# Nanobody variants against a bacterial BolA family protein

The target is a bacterial transcriptional regulator of the BolA family. Its site combines a helical surface, carrying both nonpolar and charged side chains, with neighboring β-strands and a short loop.

Target sequence: MNAIVDQVKETIENALPGATVHVLDPMNDGQHLQAFVISPVFEGVMLIKQHQMVMKPLKEAMAQAVHALGLKTFTPQKWNEEKSKYGF

Starting nanobody (VHH), 120 residues: QWQLVESGGGLVQAGGSLRLSCTASGFISSTADMGWYRQTAGNEREWVALIDSDGTTRYADSVKGRFTISRDNAKNTVYLQMNSLKPEDTAVYYCTASNLTPDFWFRTYWGQGTPVTVSS

Predicted complex (target, then binder):
């Protein structure tokens, strides 16, 4: 586990209290990160706006890392329906 | 499909200026966050500047006050005005766009790079 994975996870958790956050580095290179962010605050929110809620704090705190990150957001209900696609 | 097409790189004397531009097409839209990174041989790509779809700008400390990022949403184009150039600004400059892809990931896409050389 590298420090960038932990930093991304903590930055998102601090910005979205109560969110469930998974950050994976399947290439183990710190350059191809996958983040899954689950929160009830996304209910009724357009997908692009959900992504902005996560990416804004990352851009403020970790601009260097933004290029390395792919992101998906979910409500808890949608996550329960889809998490097996991603190995959860 | 998508493209990011950079232009404006070249050779310039220290103290000089260049303007880079980058035009996005395909699924990369005016709602994308756009930016610039640079890379010297043997090093990781270094973030330079970022501009949000709402126009908010951010800069690396090494370029603040010298570089200005801007965008023209009607043309899907981002610009980097580079003033007071120094030899340490020599790098390949990459345009980036971060956008929602058709498979519903939010990801960053890269141009091919445009080389900038600042001679002393």

Numbering is sequential along each chain and follows no antibody scheme. All structures and outcomes here are computed, and none is measured at the bench. Each round mutates the parent, meaning the best binder so far.

## Round 1: Phe104Gly

Phe104Gly, in CDR3, produces tighter predicted binding. The phenylalanine rests against target Leu47, whereas glycine only grazes Leu47, His51, Leu71 and Lys72. Binder Tyr37 also moves its hydrogen bond from the backbone of target Ala63 to that of Gln64. Shedding the rigid ring may let the loop settle more easily. This variant becomes the parent.

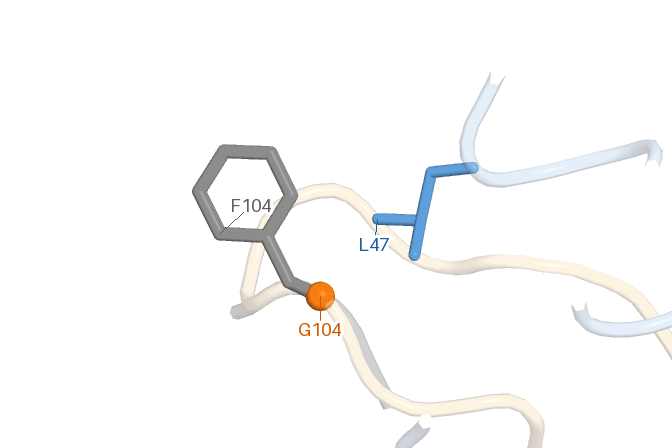
Phe104Gly beside target Leu47, with the old side chain in gray, the new residue in orange and the target in blue. These views use one predicted model apiece and draw its polar contacts as dashes; only those that persist from model to model count as bonds in the text.

## Round 2: Asp103Glu

Asp103Glu, placed in the parent's CDR3, shifts predicted binding unfavorably. Aspartate only brushes target Lys72, while the longer glutamate residue forms a backbone hydrogen bond to it. The contacts do not explain the decline, and Asp103 stays.

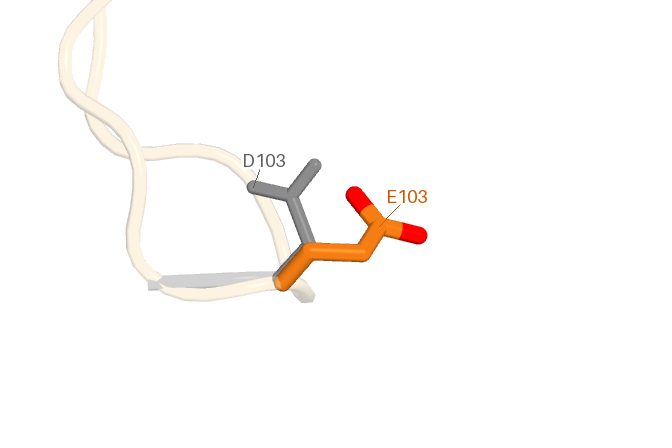
Asp103Glu, with no target residue near enough to be drawn.

## Round 3: Trp105Leu

The Trp105Leu variant is predicted to bind far less tightly than the parent. This CDR3 tryptophan spreads across target strand residues Gln34, Phe36, Gly70, Leu71 and Lys72. With leucine, the binder cannot be placed reliably, probably because a small aliphatic group cannot cover what the broad indole does. Trp105 stays.

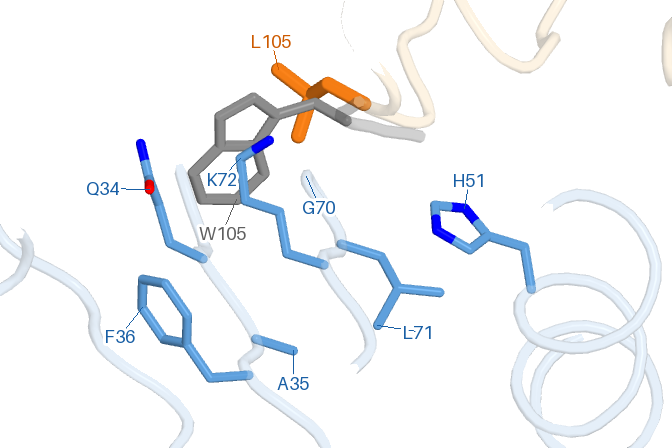
Trp105Leu among target Gln34, Phe36, Gly70, Leu71 and Lys72.

## Round 4: Trp105Gln and Thr108His

Bearing Trp105Gln and Thr108His in CDR3, the binder is expected to bind much less strongly. In the parent, Trp105 covers the target strands and Thr108 meets target His67, but the variant has no trustworthy bound arrangement. Losing the indole is a plausible cause, though the two effects are not separated. Neither mutation is kept.

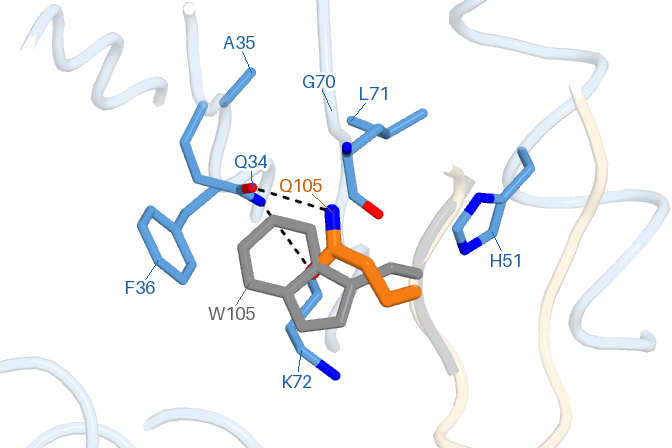
Trp105Gln with target Gln34, Phe36, His51 and Gly70 through Lys72.

## Round 5: Thr108Ile

Thr108Ile produces much weaker predicted binding. Where threonine touches target His67, isoleucine lies against Met55 and Leu69 and pairs its backbone with Leu69. The whole binder shifts: its Phe106 reaches target Ile48, but its Asp33 loses a salt bridge to target Lys59 and its Tyr37 loses the bond to target Gln64. The new nonpolar contacts apparently cannot repay those polar losses. Thr108 stays.

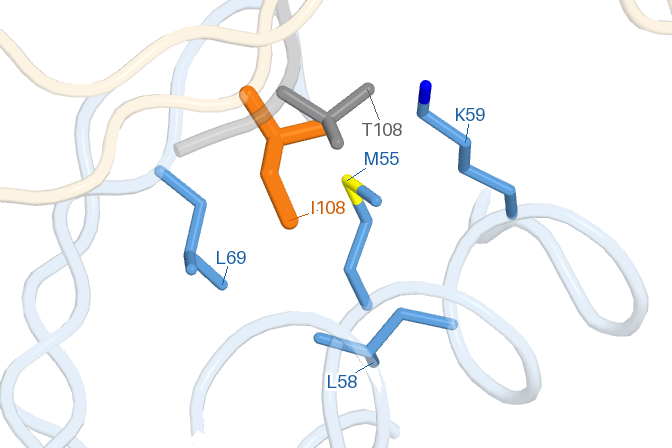
Thr108Ile near target Met55, Leu58, Lys59 and Leu69, with the old binder laid onto the new pose.

## Round 6: Leu100Tyr and Thr108Val

Leu100Tyr and Thr108Val together shift computed binding unfavorably. In CDR3, Leu100 contacts target Leu47 and Ile48, while tyrosine contacts Ile48 and hydrogen-bonds to His51. Binder Val108 leaves target His67 for Met55 and the Leu69 backbone. The pose moves again, adding contacts to target Val66, Ala68 and Lys72 but separating binder Tyr37 from target Gln64 and His67. The resemblance to round 5 hints at position 108. The parent stands.

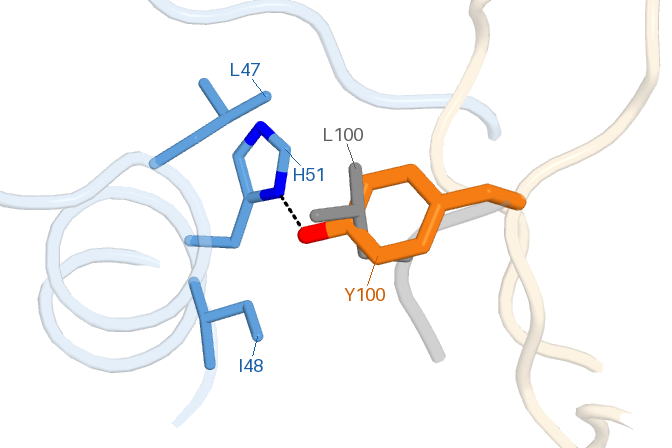
Leu100Tyr beside target Leu47, Ile48 and His51.

## Round 7: Arg58Tyr and Phe106Trp

The variant with Arg58Tyr and Phe106Trp is predicted to bind far more tightly than the parent. In CDR2, Arg58 forms a salt bridge with target Glu60 but holds its positive charge close to Lys59. Neutral tyrosine lies along Lys59, Glu60 and Ala63 and hydrogen-bonds to Glu60, presumably relieving the repulsion. Target Lys56 also gains salt bridges with binder Asp52 and Asp54 and a hydrogen bond from Thr56.

In CDR3, Trp106 keeps the phenylalanine's contacts with target His51, Met55 and Leu71, including the backbone pairing with Leu71, and its larger ring reaches Ile48. Either mutation or both could account for the gain, and both enter the parent.

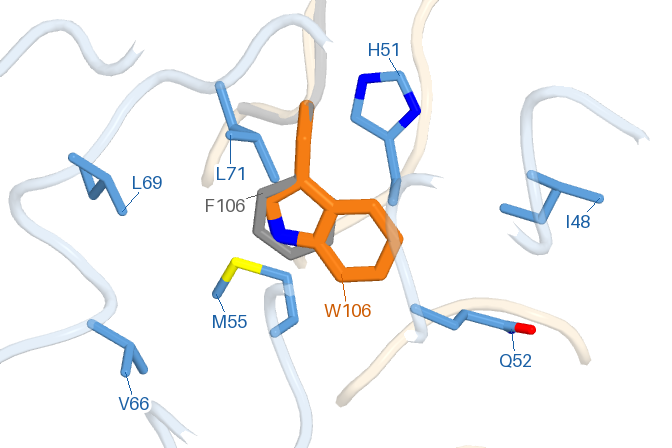
Phe106Trp among target Ile48, His51, Gln52, Met55 and Leu71.

## Round 8: Leu100Phe and Trp105Asp

Bearing Leu100Phe and Trp105Asp, the binder is modelled as binding much less strongly. Leu100 spans target Leu47, Ile48 and His51, but phenylalanine retains only Ile48. Binder Asp105 forms a salt bridge with target Lys72 and abandons the rest of the strand surface. An ion pair seems a poor substitute for broad packing. Both mutations are dropped.

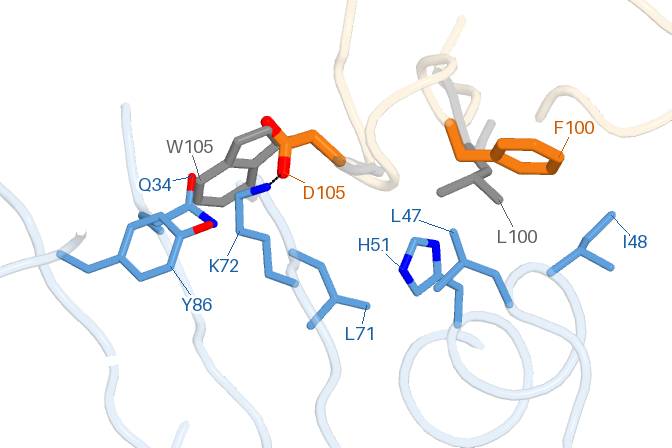
Trp105Asp and Leu100Phe with target Gln34, Leu47, Ile48, His51 and Lys72.

## Round 9: Asp33Glu and Tyr58Arg

Asp33Glu with Tyr58Arg produces far weaker predicted binding. Both parent residues engage target Lys59, Asp33 through a salt bridge from CDR1. No dependable complex emerges for the variant, so its contacts are unknown. Returning a positive charge beside that lysine could hurt, as could lengthening the acid. The parent is retained.

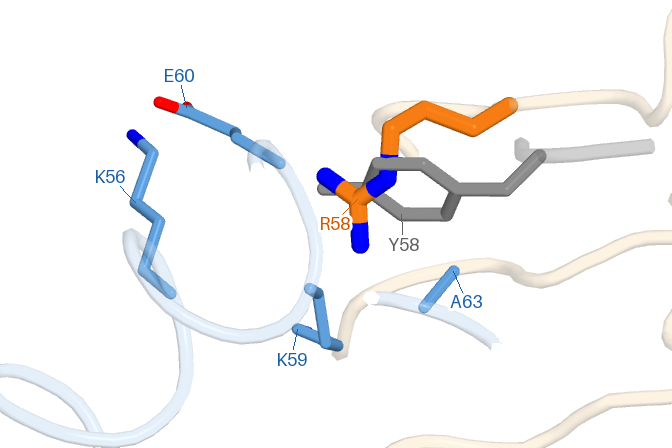
Tyr58Arg near target Lys56, Lys59, Glu60 and Ala63.

## Round 10: Ser29Phe and Asp33Glu

Ser29Phe and Asp33Glu, placed in the parent's CDR1, shift predicted binding sharply for the worse. Position 29 has no lasting target contact in either form, and Glu33 preserves the salt bridge to target Lys59. The extra methylene might strain that pairing, but the contacts show no cause. This pair is not carried forward.

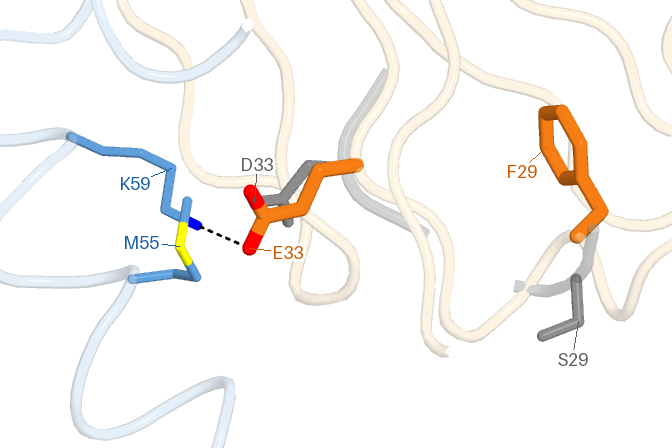
Asp33Glu and Ser29Phe with target Met55 and Lys59.

## Round 11: Ser29Phe and Asn99Phe

The variant with Ser29Phe and Asn99Phe is predicted to bind more tightly than the parent. Asn99, in CDR3, skims target Ile48, and neither new phenylalanine touches the target consistently. Binder Trp106 even loses its packing against target Leu71, so the contacts leave the gain unexplained. Both mutations enter the parent, and Asp33Glu now looks the likelier liability in round 10.

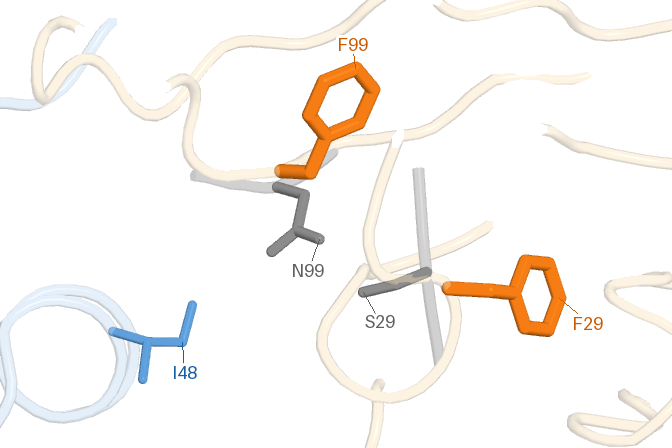
Asn99Phe and Ser29Phe with target Ile48.

## Round 12: Trp106Phe and Thr108Ile

Bearing Trp106Phe and Thr108Ile, the binder is expected to bind far less strongly. Both positions keep their target partners: Ile48, His51, Met55 and the Leu71 backbone for 106, and His67 for 108. Elsewhere, binder Thr31 leaves target Ile48, and binder Tyr58 and Gly104 lose hydrogen bonds to target Glu60 and His51, respectively. This suggests a general loosening, and neither mutation is kept.

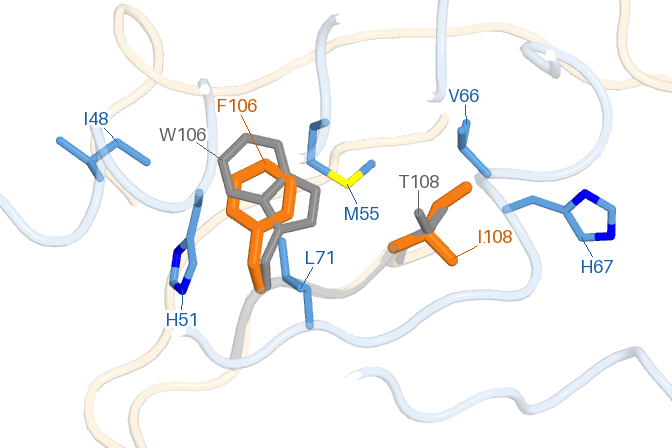
Trp106Phe and Thr108Ile with target Ile48, His51, Met55, His67 and Leu71.

## Round 13: Thr31Tyr

Thr31Tyr, in CDR1, leaves predicted binding essentially unaltered. Both side chains lean on target Ile48, and the larger ring finds no further partner, which may be why it adds nothing. Thr31 stays.

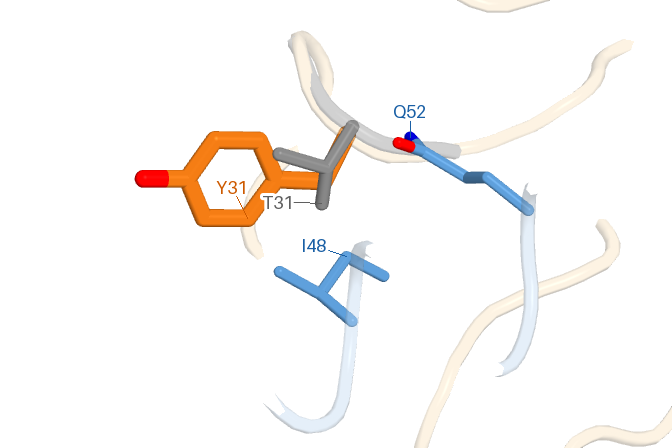
Thr31Tyr beside target Ile48 and Gln52.

## Round 14: Asp33Trp and Leu100Ile

Asp33Trp and Leu100Ile, placed in the parent, shift computed binding very unfavorably. Isoleucine keeps the leucine's contacts with target Leu47, Ile48 and His51. Tryptophan covers target Met55, Lys56, Lys59 and Val66 but cannot form the aspartate's salt bridge. Binder Tyr58 gains a hydrogen bond to target Lys59, while binder Thr31, Asp52 and Ser53 lose their links to target Ile48, Lys56 and Gln52, respectively. Charge pairing seems to matter more here than bulk. The parent stands.

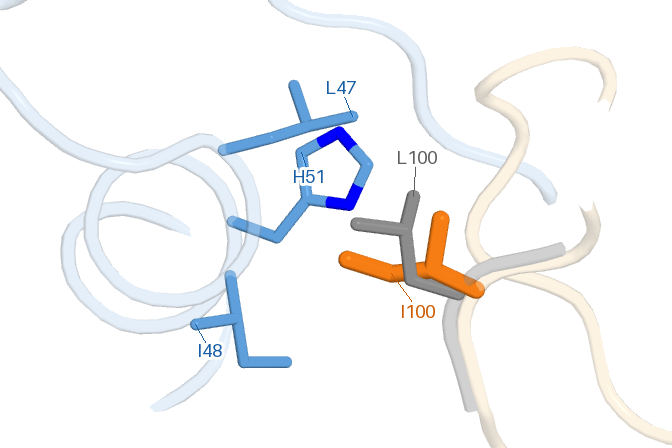
Leu100Ile beside target Leu47, Ile48 and His51.

## Round 15: Thr108Val

The Thr108Val variant is predicted to bind far less tightly than the parent. Valine swaps the hydroxyl for a methyl group and still touches target His67. That histidine gains contacts with binder Leu50 and Thr96 but loses its hydrogen bond with binder Tyr37. Binder Thr31 and Asp52 again part from target Ile48 and Lys56. Since valine and threonine are so alike in shape, polarity probably matters here. Thr108 stays.

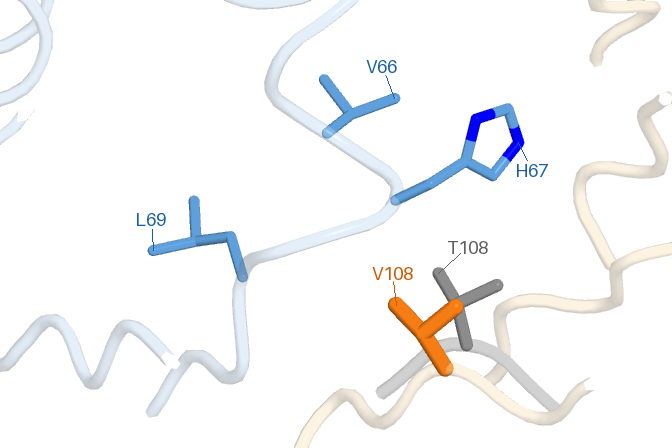
Thr108Val with target Val66, His67 and Leu69.

## Round 16: Phe99Gly and Gly104Glu

Bearing Phe99Gly and Gly104Glu, the binder has about the same predicted binding strength. Position 99 still lacks a stable target contact. Glu104 keeps the backbone hydrogen bond to target His51, touches Leu47 and forms a salt bridge with Lys78, while binder Trp106 trades packing against target Ile48 for Gln52 and Leu71. The mutations may each be neutral or may cancel. The parent is retained.

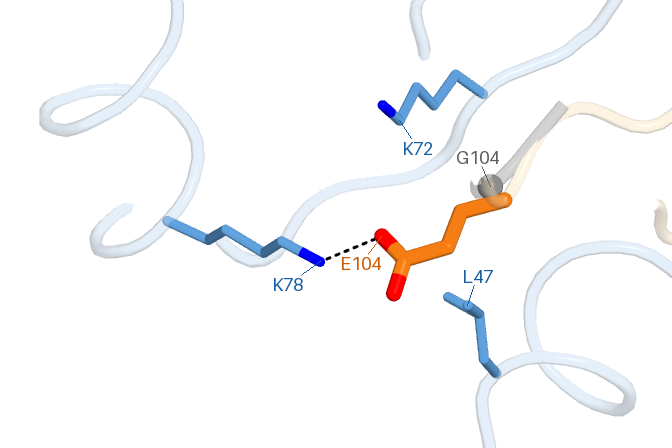
Gly104Glu with target Leu47, Lys72 and Lys78.

## The top-ranked design

The round 11 variant ranks best, with predicted binding far stronger than that of the start. It carries Ser29Phe, Arg58Tyr, Asn99Phe, Phe104Gly and Phe106Trp.

Final sequence: QWQLVESGGGLVQAGGSLRLSCTASGFIFSTADMGWYRQTAGNEREWVALIDSDGTTYYADSVKGRFTISRDNAKNTVYLQMNSLKPEDTAVYYCTASFLTPDGWWRTYWGQGTPVTVSS

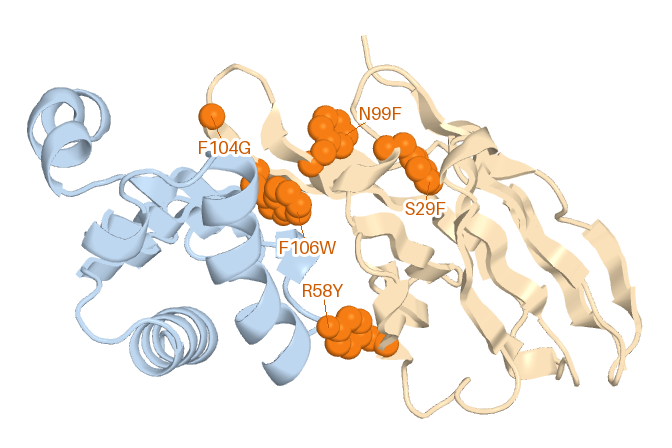
The whole final complex, with the target in pale blue, the binder in pale orange and side chains that differ from the start as orange spheres.

## What this target wants from a binder

In CDR3, the predictions favor a broad aromatic Trp105 over the target strands and an aliphatic Leu100 against target Leu47, Ile48 and His51. They also favor small, polar Thr108 at target His67, alongside framework Tyr37 and Trp110. Binder Trp106 links the target helix to the Leu71 backbone, though its gain appears only together with Tyr58.

Around target Lys56 and Lys59, the favored binder offers short acids at 33, 52 and 54 and a neutral aromatic at 58. Binder position 31 tolerates tyrosine, and 104 does better with glycine than phenylalanine and may accept glutamate.

The predictions argue against shrinking Trp105, making Thr108 nonpolar or lengthening Asp103. On the less direct evidence of paired mutations, they also disfavor enlarging Asp33 or placing a positive charge at 58.